User: Here is the target, an ABM domain-containing protein from Bacillales: MSQFSLFGKFTVEEENRDLLADILLEAAESMKEQEACEVYIVSVSESEADAVYVYETWRDEEAHQASLSLEVTQKLISRAKPIITGMERIQSLKTLGGKGV

And here is the starting binder, a nanobody: QVQLQESGGGLVQTGGSLRLSCKASGRTSDINLMAWSRQAPGKQREFVASIITKSGRTYYSGSVKGRFTVSRDNAKETVYLQMNDLKPEDSAVYYCAAIRMSDNYWPFDAEYYWGRGTQVTVSS

Backbone model:
């Protein structure tokens, strides 16, 4: 059964990039307890001092939607939203499989 | 915009059952997810159960799986939580939530609406 993946980008003022990355990494650590979340990866690019990228894989799209009821998601929103200057869903993906999934 | 009214709380003995209701009113046609959370004194609020409004698919925390059932009556805009085999650790204020979200955005576009809560007390 294929999985649902999201790849997205958050922008911040440059002085807040490390703070946002830390907030997202804390959420990623909490996601280890979430059976329906298969992958939650936080990345930065050396060419973009104002951006943090997140790649997620969930068992399906509805499981991702249901994550909005989780405390980890609500905490992430409350901490990150005040410092985010923009956000972009780069792509939603049907994940067919691979190493690490 | 969206108002939620919980009912059905009360005092019950260990092993007993209760059924909570949450009636939604206002602008409800685009609510994507309805959920139950609970908070015991001195503890953080925790997820209990949720239901996707369009598909009816349900999700449960590990602590309640097999004992609690969430369901929805679309015609009445009401979500229920059937709680069976109740234990003292289930004692808490139970909150209903309704969540509106964009199809294509990260969760920061989500709008959360909360009820006032209903007390459930399970005596030993």
């Amino acid at each position: 059964m294929s999985q649902f993946s999201l790849f997205g980008k958050f922008t911040v003022e440059e002085e807040n990039r490390d703070l946002l990355a830390d907030i997202l990494l804390e959420a990623a650590e909490s996601m280890k307890e979430q059976e329906a979340c298969e992958v939650y990866i936080v990345s930065v690019s050396e060419s973009e001092a104002d951006a943090v990228y997140v790649y997620e894989t969930w068992r399906d799209e509805e499981a991702h939607q249901a994550s909005l009821s989780l405390e980890v998601t609500q905490k992430l929103i409350s901490r990150a939203k005040p410092i985010i200057t923009g956000m972009e869903r780069i792509q939603s993906l049907k994940t067919l499989g691979g190493k690490g999934v | 915009q969206v108002q939620l009214q919980e009912s059905g709380g009360g005092l019950v003995q260990t092993g007993g059952s209760l059924r909570l209701s949450c009636k939604a009113s206002g602008r409800t046609s685009d609510i994507n997810l309805m959920a139950w959370s609970r908070q015991a004194p001195g503890k953080q609020r925790e997820f209990v159960a949720s239901i996707i409004t369009k598909s009816g698919r349900t999700y449960y925390s590990g602590s309640v799986k097999g004992r609690f059932t969430v369901s929805r009556d679309n015609a009445k805009e009401t979500v229920y939580l059937q709680m069976n085999d109740l234990k003292p650790e289930d004692s808490a204020v139970y909150y209903c939530a309704a969540i509106r979200m964009s199809d294509n955005y990260w969760p920061f576009d989500a709008e959360y609406y909360w009820g006032r809560g209903t007390q459930v007390t399970v005596s030993s």

Where do they meet?

Expert: Mostly along the target's helices and connecting loop, from Asp60 to Lys81. The binder's CDR2 sits near the acidic Asp60 and Glu62, while its CDR3 covers Leu68, Leu76 and Ile77 and reaches strand residues such as Leu6, Phe10 and Met87. Numbering runs sequentially along each chain, without an antibody scheme. Every structure and binding effect here is a computed prediction, with nothing measured.

User: The first round is M101K. The binder's Met101, in CDR3, rests against the target's Gln65 and Leu68. How does the variant compare with the starting sequence?

Expert: It is predicted to bind comparably, so the start remains the parent sequence, the best design so far. Lys101 keeps target Leu68 but loses Gln65, and the binder's Ile52 and Trp106 give up some contact. Lysine's long hydrocarbon stem can probably stand in for methionine.

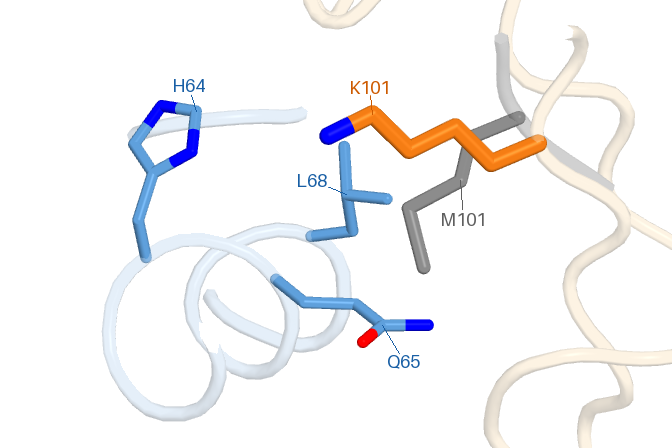
M101K beside target His64, Gln65 and Leu68, with the old side chain in gray, the new one in orange and target residues in blue. Only one of the repeated predictions is pictured each time, with dashes for its possible hydrogen bonds; only those that persist from model to model count as bonds in the text.

User: In CDR2, Ser50 only grazes the target's Ala66 and Ser69. Is S50Y a weaker or stronger partner?

Expert: Much weaker, the prediction suggests, and Ser50 stays. No reliable bound arrangement emerges, so there are no new contacts to read. The gap beside the helix may be too narrow for a ring.

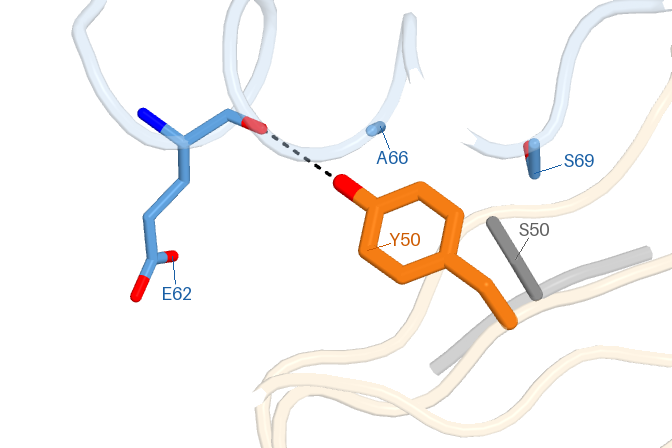
S50Y with target Glu62, Ala66 and Ser69.

User: Arg57, also in CDR2, forms a salt bridge with target Asp60 and leans on Glu62. Would you keep R57F or drop it?

Expert: Drop it; predicted binding suffers. Phe57 still touches Glu62, but the salt bridge is gone, as is the hydrogen bond from binder Ser55 to Glu62. A new bridge from binder Arg45 to target Glu71 does not compensate. An uncharged ring seems a poor match for this acidic patch.

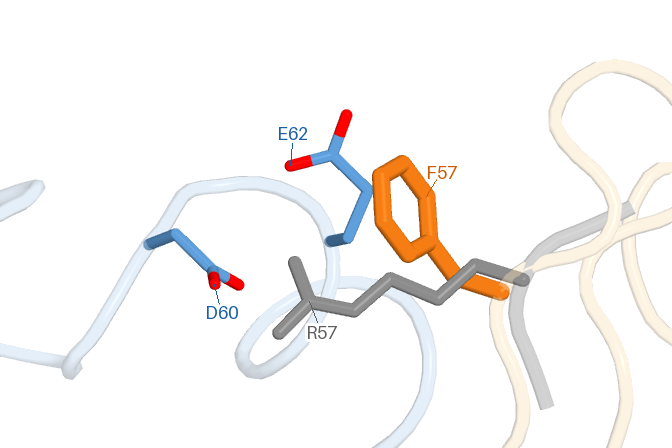
R57F beside target Asp60 and Glu62.

User: The binder's Ile52 lies against target Glu62 and Ala66. Would I52Y be a stronger or weaker candidate?

Expert: Far weaker, by prediction, so it is discarded. The modelled complex is too uncertain to interpret. Isoleucine already reaches the helix, and a longer, rigid tyrosine could push CDR2 away from it.

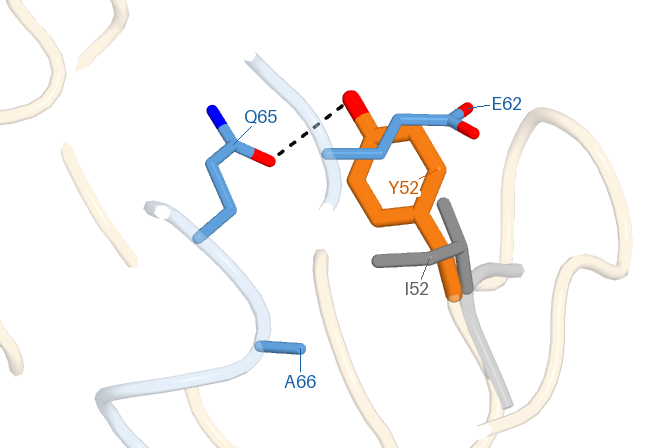
I52Y with target Glu62, Gln65 and Ala66.

User: Asn104 in CDR3 just brushes the target's Arg89. Is binding lost with N104H?

Expert: No, it is expected to be preserved, and the parent sequence stands. His104 makes the same glancing contact, so neither side chain seems to contribute much.

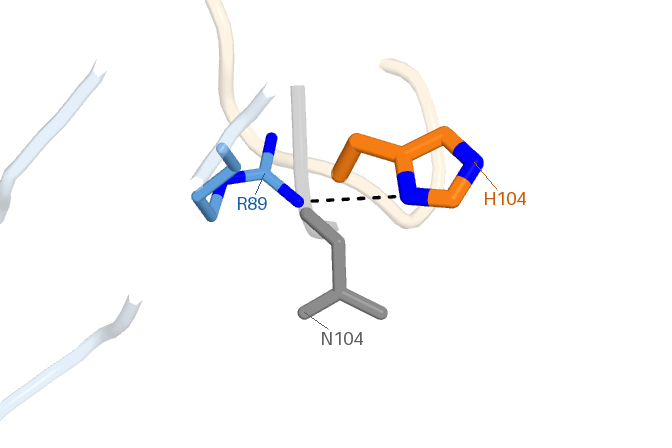
N104H near target Arg89.

User: Back to Arg57, with its bridge to target Asp60 and its contact with Glu62. How does R57K compare with the parent sequence?

Expert: Computed binding is about equal, so arginine stays. Lys57 loses the packing against Glu62 but retains the bridge. Set beside the phenylalanine result, this suggests that positive charge is what counts here.

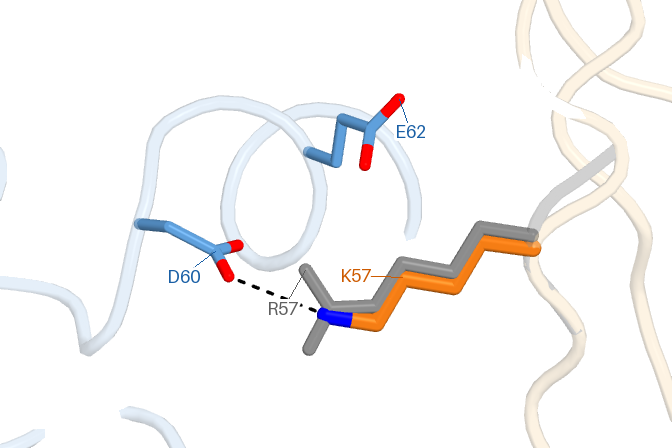
R57K beside target Asp60 and Glu62.

User: Pro107 in CDR3 touches target Thr73 and Ile77. Does P107I make a weaker or stronger partner?

Expert: Apparently neither, in the model, and the swap is not adopted. Ile107 adds the target's Leu68 and Leu76, while the neighboring binder residue, Trp106, loses target Glu56. The extra hydrophobic contact may be offset by a less comfortable fit for the loop.

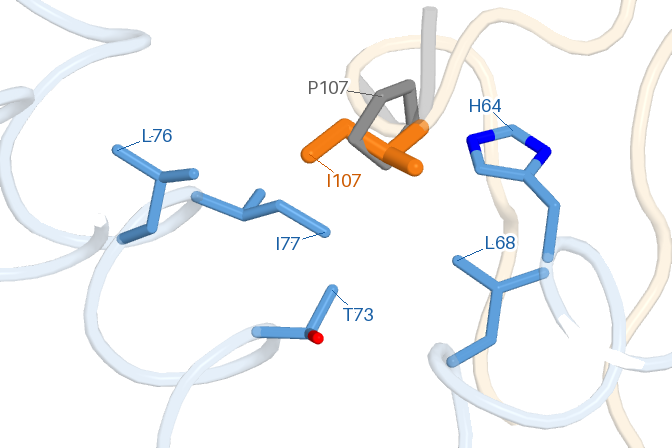
P107I among target His64, Leu68, Thr73, Leu76 and Ile77.

User: Trp106 itself lies across the target's Leu6, Phe10, Val54 and Glu56. Keep W106N or drop it?

Expert: Keep it; predicted binding improves, making this the new parent sequence. Asn106 touches only target Met87, but the binder's Tyr105 now settles against target Phe4 and Leu6 and hydrogen-bonds to Glu61. Removing the bulky tryptophan probably lets the loop seat its tyrosine. A residue with extensive contacts can still be keeping a neighbor from better ones.

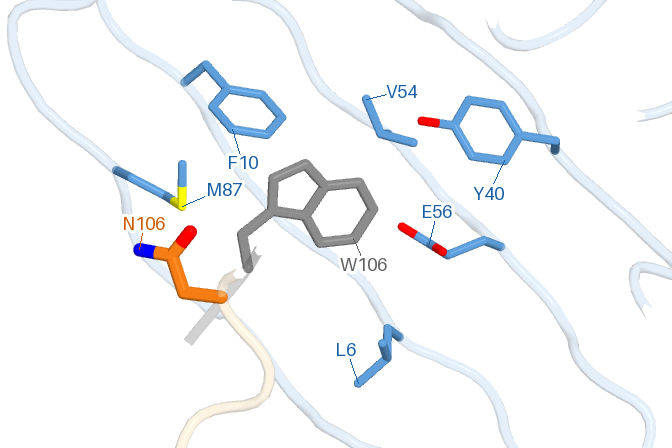
W106N with target Leu6, Phe10, Tyr40, Val54, Glu56 and Met87.

User: In CDR1, Leu33 meets target Ala66, Leu68 and Ser69. Would L33W be a stronger or weaker candidate?

Expert: The prediction makes it much weaker, so it is set aside. No dependable placement on the target is found. Tryptophan is plausibly too large for a position so close to the helix.

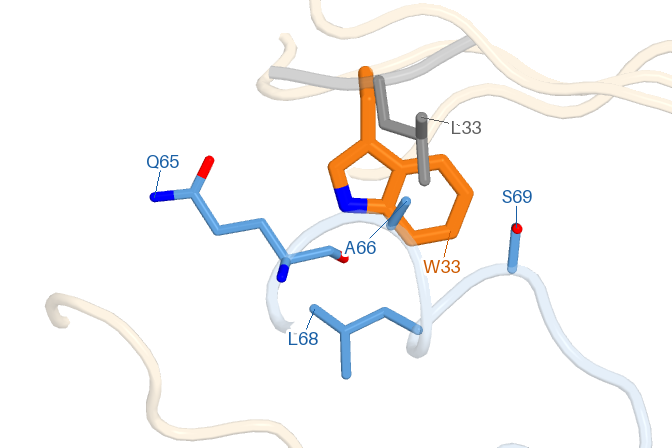
L33W beside target Gln65, Ala66, Leu68 and Ser69.

User: In the parent sequence carrying W106N, Pro107 touches only target Ile77. Is binding lost with P107I here?

Expert: No, the model shows a gain, and P107I joins the parent sequence. Ile107 fits against the target's Leu68, Leu76 and Ile77, a hydrophobic patch suited to a branched, nonpolar side chain. The same swap is neutral beside Trp106, so its benefit depends on the neighbor, perhaps because asparagine leaves the loop room to adjust.

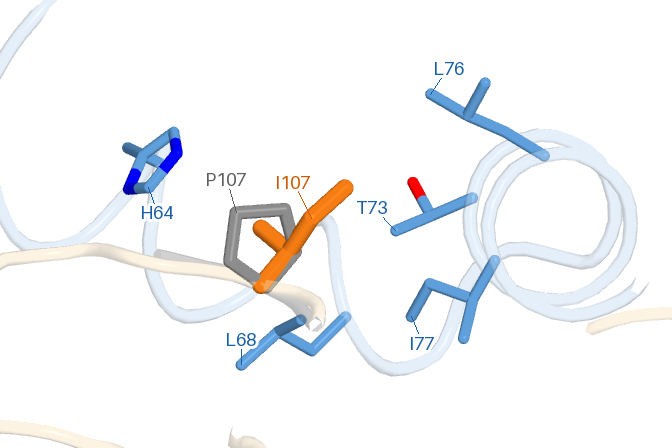
P107I among target His64, Leu68, Thr73, Leu76 and Ile77.

User: Ile99 in CDR3 sits against target Leu68 and Ser69. How does I99F compare with the parent sequence?

Expert: It is expected to bind similarly, so Ile99 remains. Phe99 holds the same partners. Binder Met101 gains target His64 and binder Asn104 gains Arg89, but binder Leu33 and Tyr112 lose their hold on Leu68, including Tyr112's hydrogen bond. The gains and losses seem to cancel.

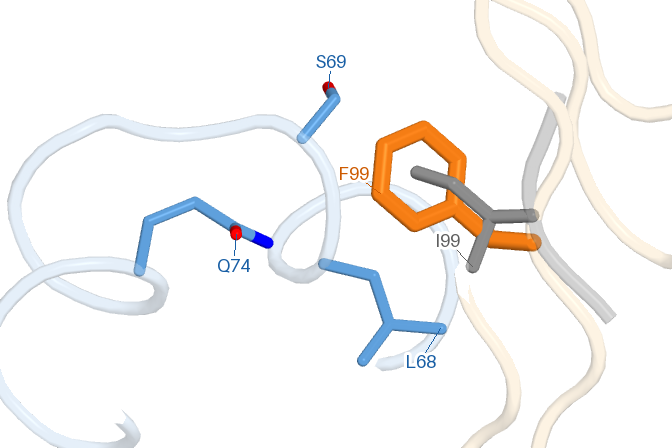
I99F with target Leu68, Ser69 and Gln74.

User: Leu33 still contacts target Ala66, Leu68 and Ser69. Is L33V a weaker or stronger partner?

Expert: Stronger, it appears from the prediction, and the parent sequence now carries L33V/W106N/P107I. Val33 trades those contacts for target Gln65, which by itself hardly explains the gain. Given the tryptophan result, this spot may be crowded, with a shorter side chain letting the surfaces settle together.

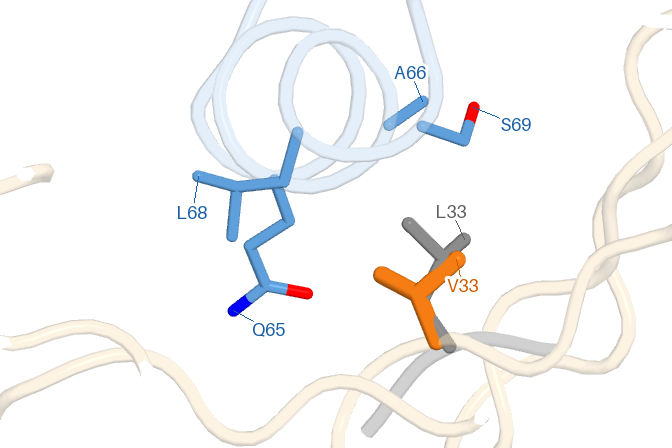
L33V beside target Gln65, Ala66, Leu68 and Ser69.

User: Phe108 in CDR3 nestles among target Phe10, Leu76, Ile77, Ala80, Lys81 and Ile84, and its backbone hydrogen-bonds to Lys81. Would you keep F108L?

Expert: Drop it; modelled binding suffers. Leu108 retains the hydrogen bond and reaches target Met87, but no longer presses against Leu76, Ala80 or Lys81. Binder Ala110 also loses target Leu68. Leucine probably fills this largely hydrophobic pocket less completely than a flat ring does.

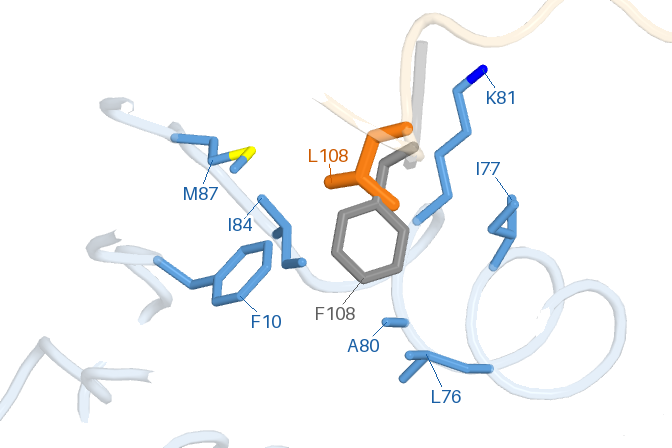
F108L among target Phe10, Leu76, Ile77, Ala80, Lys81, Ile84 and Met87.

User: Tyr112 in CDR3 hydrogen-bonds to the backbone of target Leu68 and lies against Leu68, Gln74 and Ile77. Would Y112V be a stronger or weaker candidate?

Expert: Far weaker, as computed, so tyrosine stays. Val112 scarcely reaches Gln74, and binder Tyr105 exchanges its backbone hydrogen bond to target Arg89 for a packing contact. Valine lacks both the ring and the hydroxyl. Since I99F loses that Leu68 hydrogen bond with little effect, the ring's broader coverage may account for much of the cost.

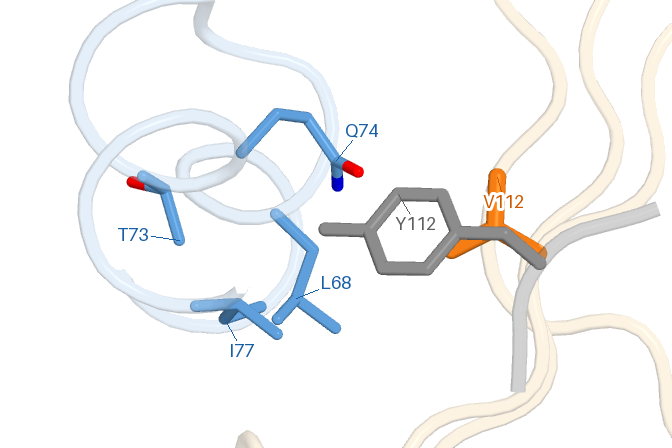
Y112V with target Leu68, Thr73, Gln74 and Ile77.

User: Return to Phe108, in its pocket between target Phe10 and the helix bearing Ile77 and Ala80. Is binding lost with F108Y?

Expert: Yes, it is predicted to decline, and Phe108 is retained. Tyr108 keeps the backbone bond and gains target Met87, but loses packing against Ala80 and Lys81. Binder Ile107 loses target Leu76 and binder Ala110 loses Leu68, although binder Arg45 gains a hydrogen bond to Gln74. The added hydroxyl may shift the ring in a pocket that matches phenylalanine's size and nonpolar character.

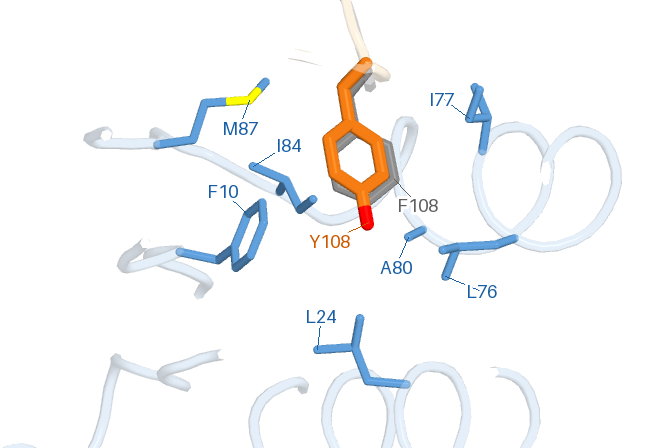
F108Y among target Phe10, Leu24, Leu76, Ile77, Ala80, Ile84 and Met87.

User: Ile107 contacts target Leu68, Leu76 and Ile77. How does I107L compare with the parent sequence?

Expert: It is predicted to bind much worse, so isoleucine stays. Leu107 touches target Thr73 and Ile77, abandoning Leu68 and Leu76. Binder Phe108 also loses Leu76 and binder Ala110 loses Leu68, and new contacts elsewhere with target His64, Gln74 and Met87 do not make up for it. The side chains are isomers, so shape is the likely cause: isoleucine branches nearer the backbone, which may position both itself and the loop.

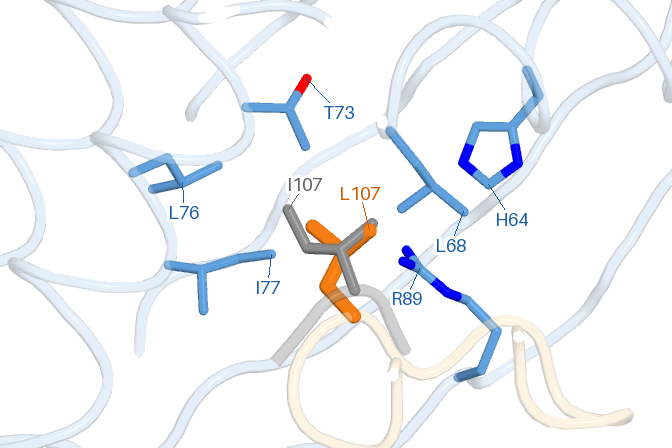
I107L with target His64, Leu68, Thr73, Leu76, Ile77 and Arg89.

User: Glu111 in CDR3 has no consistent contact with the target. Is E111Y a weaker or stronger partner?

Expert: Weaker, according to the model, and it is not carried forward. Tyr111 makes no lasting contact either, and the only addition is binder Phe108 touching target Met87. The contacts do not explain this decline.

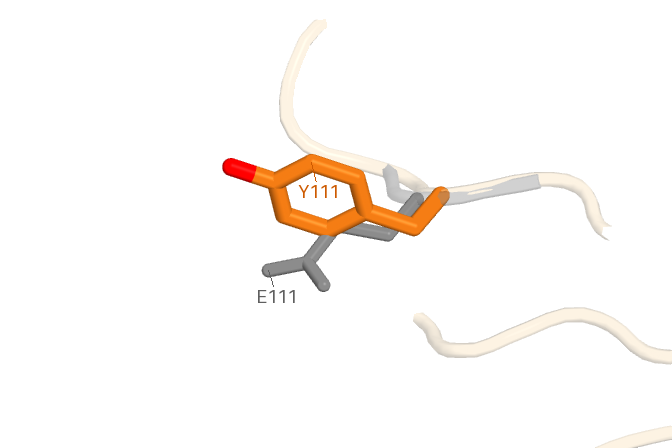
E111Y, with no target residue near enough to be drawn.

User: Which design comes out best overall?

Expert: The L33V/W106N/P107I variant, which has a confidently modelled interface and is predicted to bind far better than the start: QVQLQESGGGLVQTGGSLRLSCKASGRTSDINVMAWSRQAPGKQREFVASIITKSGRTYYSGSVKGRFTVSRDNAKETVYLQMNDLKPEDSAVYYCAAIRMSDNYNIFDAEYYWGRGTQVTVSS

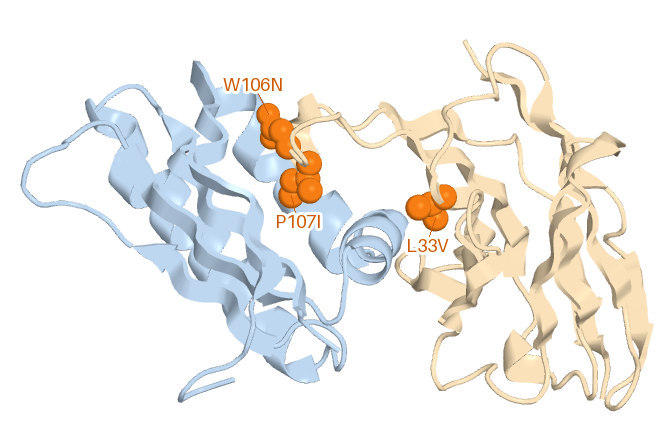
The whole final complex, with the target in pale blue, the binder in pale orange and the side chains that differ from the start as orange spheres.

User: So what does this target want from a binder?

Expert: The predictions favor a CDR3 closely fitted to the target's hydrophobic surface around Leu68, Leu76 and Ile77. On the binder, that means isoleucine at 107, phenylalanine in the pocket at 108, and tyrosine at 112. They also favor asparagine over tryptophan at 106, apparently freeing Tyr105 to reach the target's Phe4, Leu6 and Glu61.

Outside CDR3, they favor a compact valine at binder position 33 and a positive charge at 57, facing target Asp60. Positions 99, 101 and 104 tolerate the alternatives tried.

They argue against large rings at binder positions 33, 50 and 52, an uncharged ring at 57, tyrosine at 111 and shrinking Tyr112. Even close substitutes, such as leucine at 107 or tyrosine at 108, are predicted to cost binding, so shape seems to matter here as much as hydrophobicity.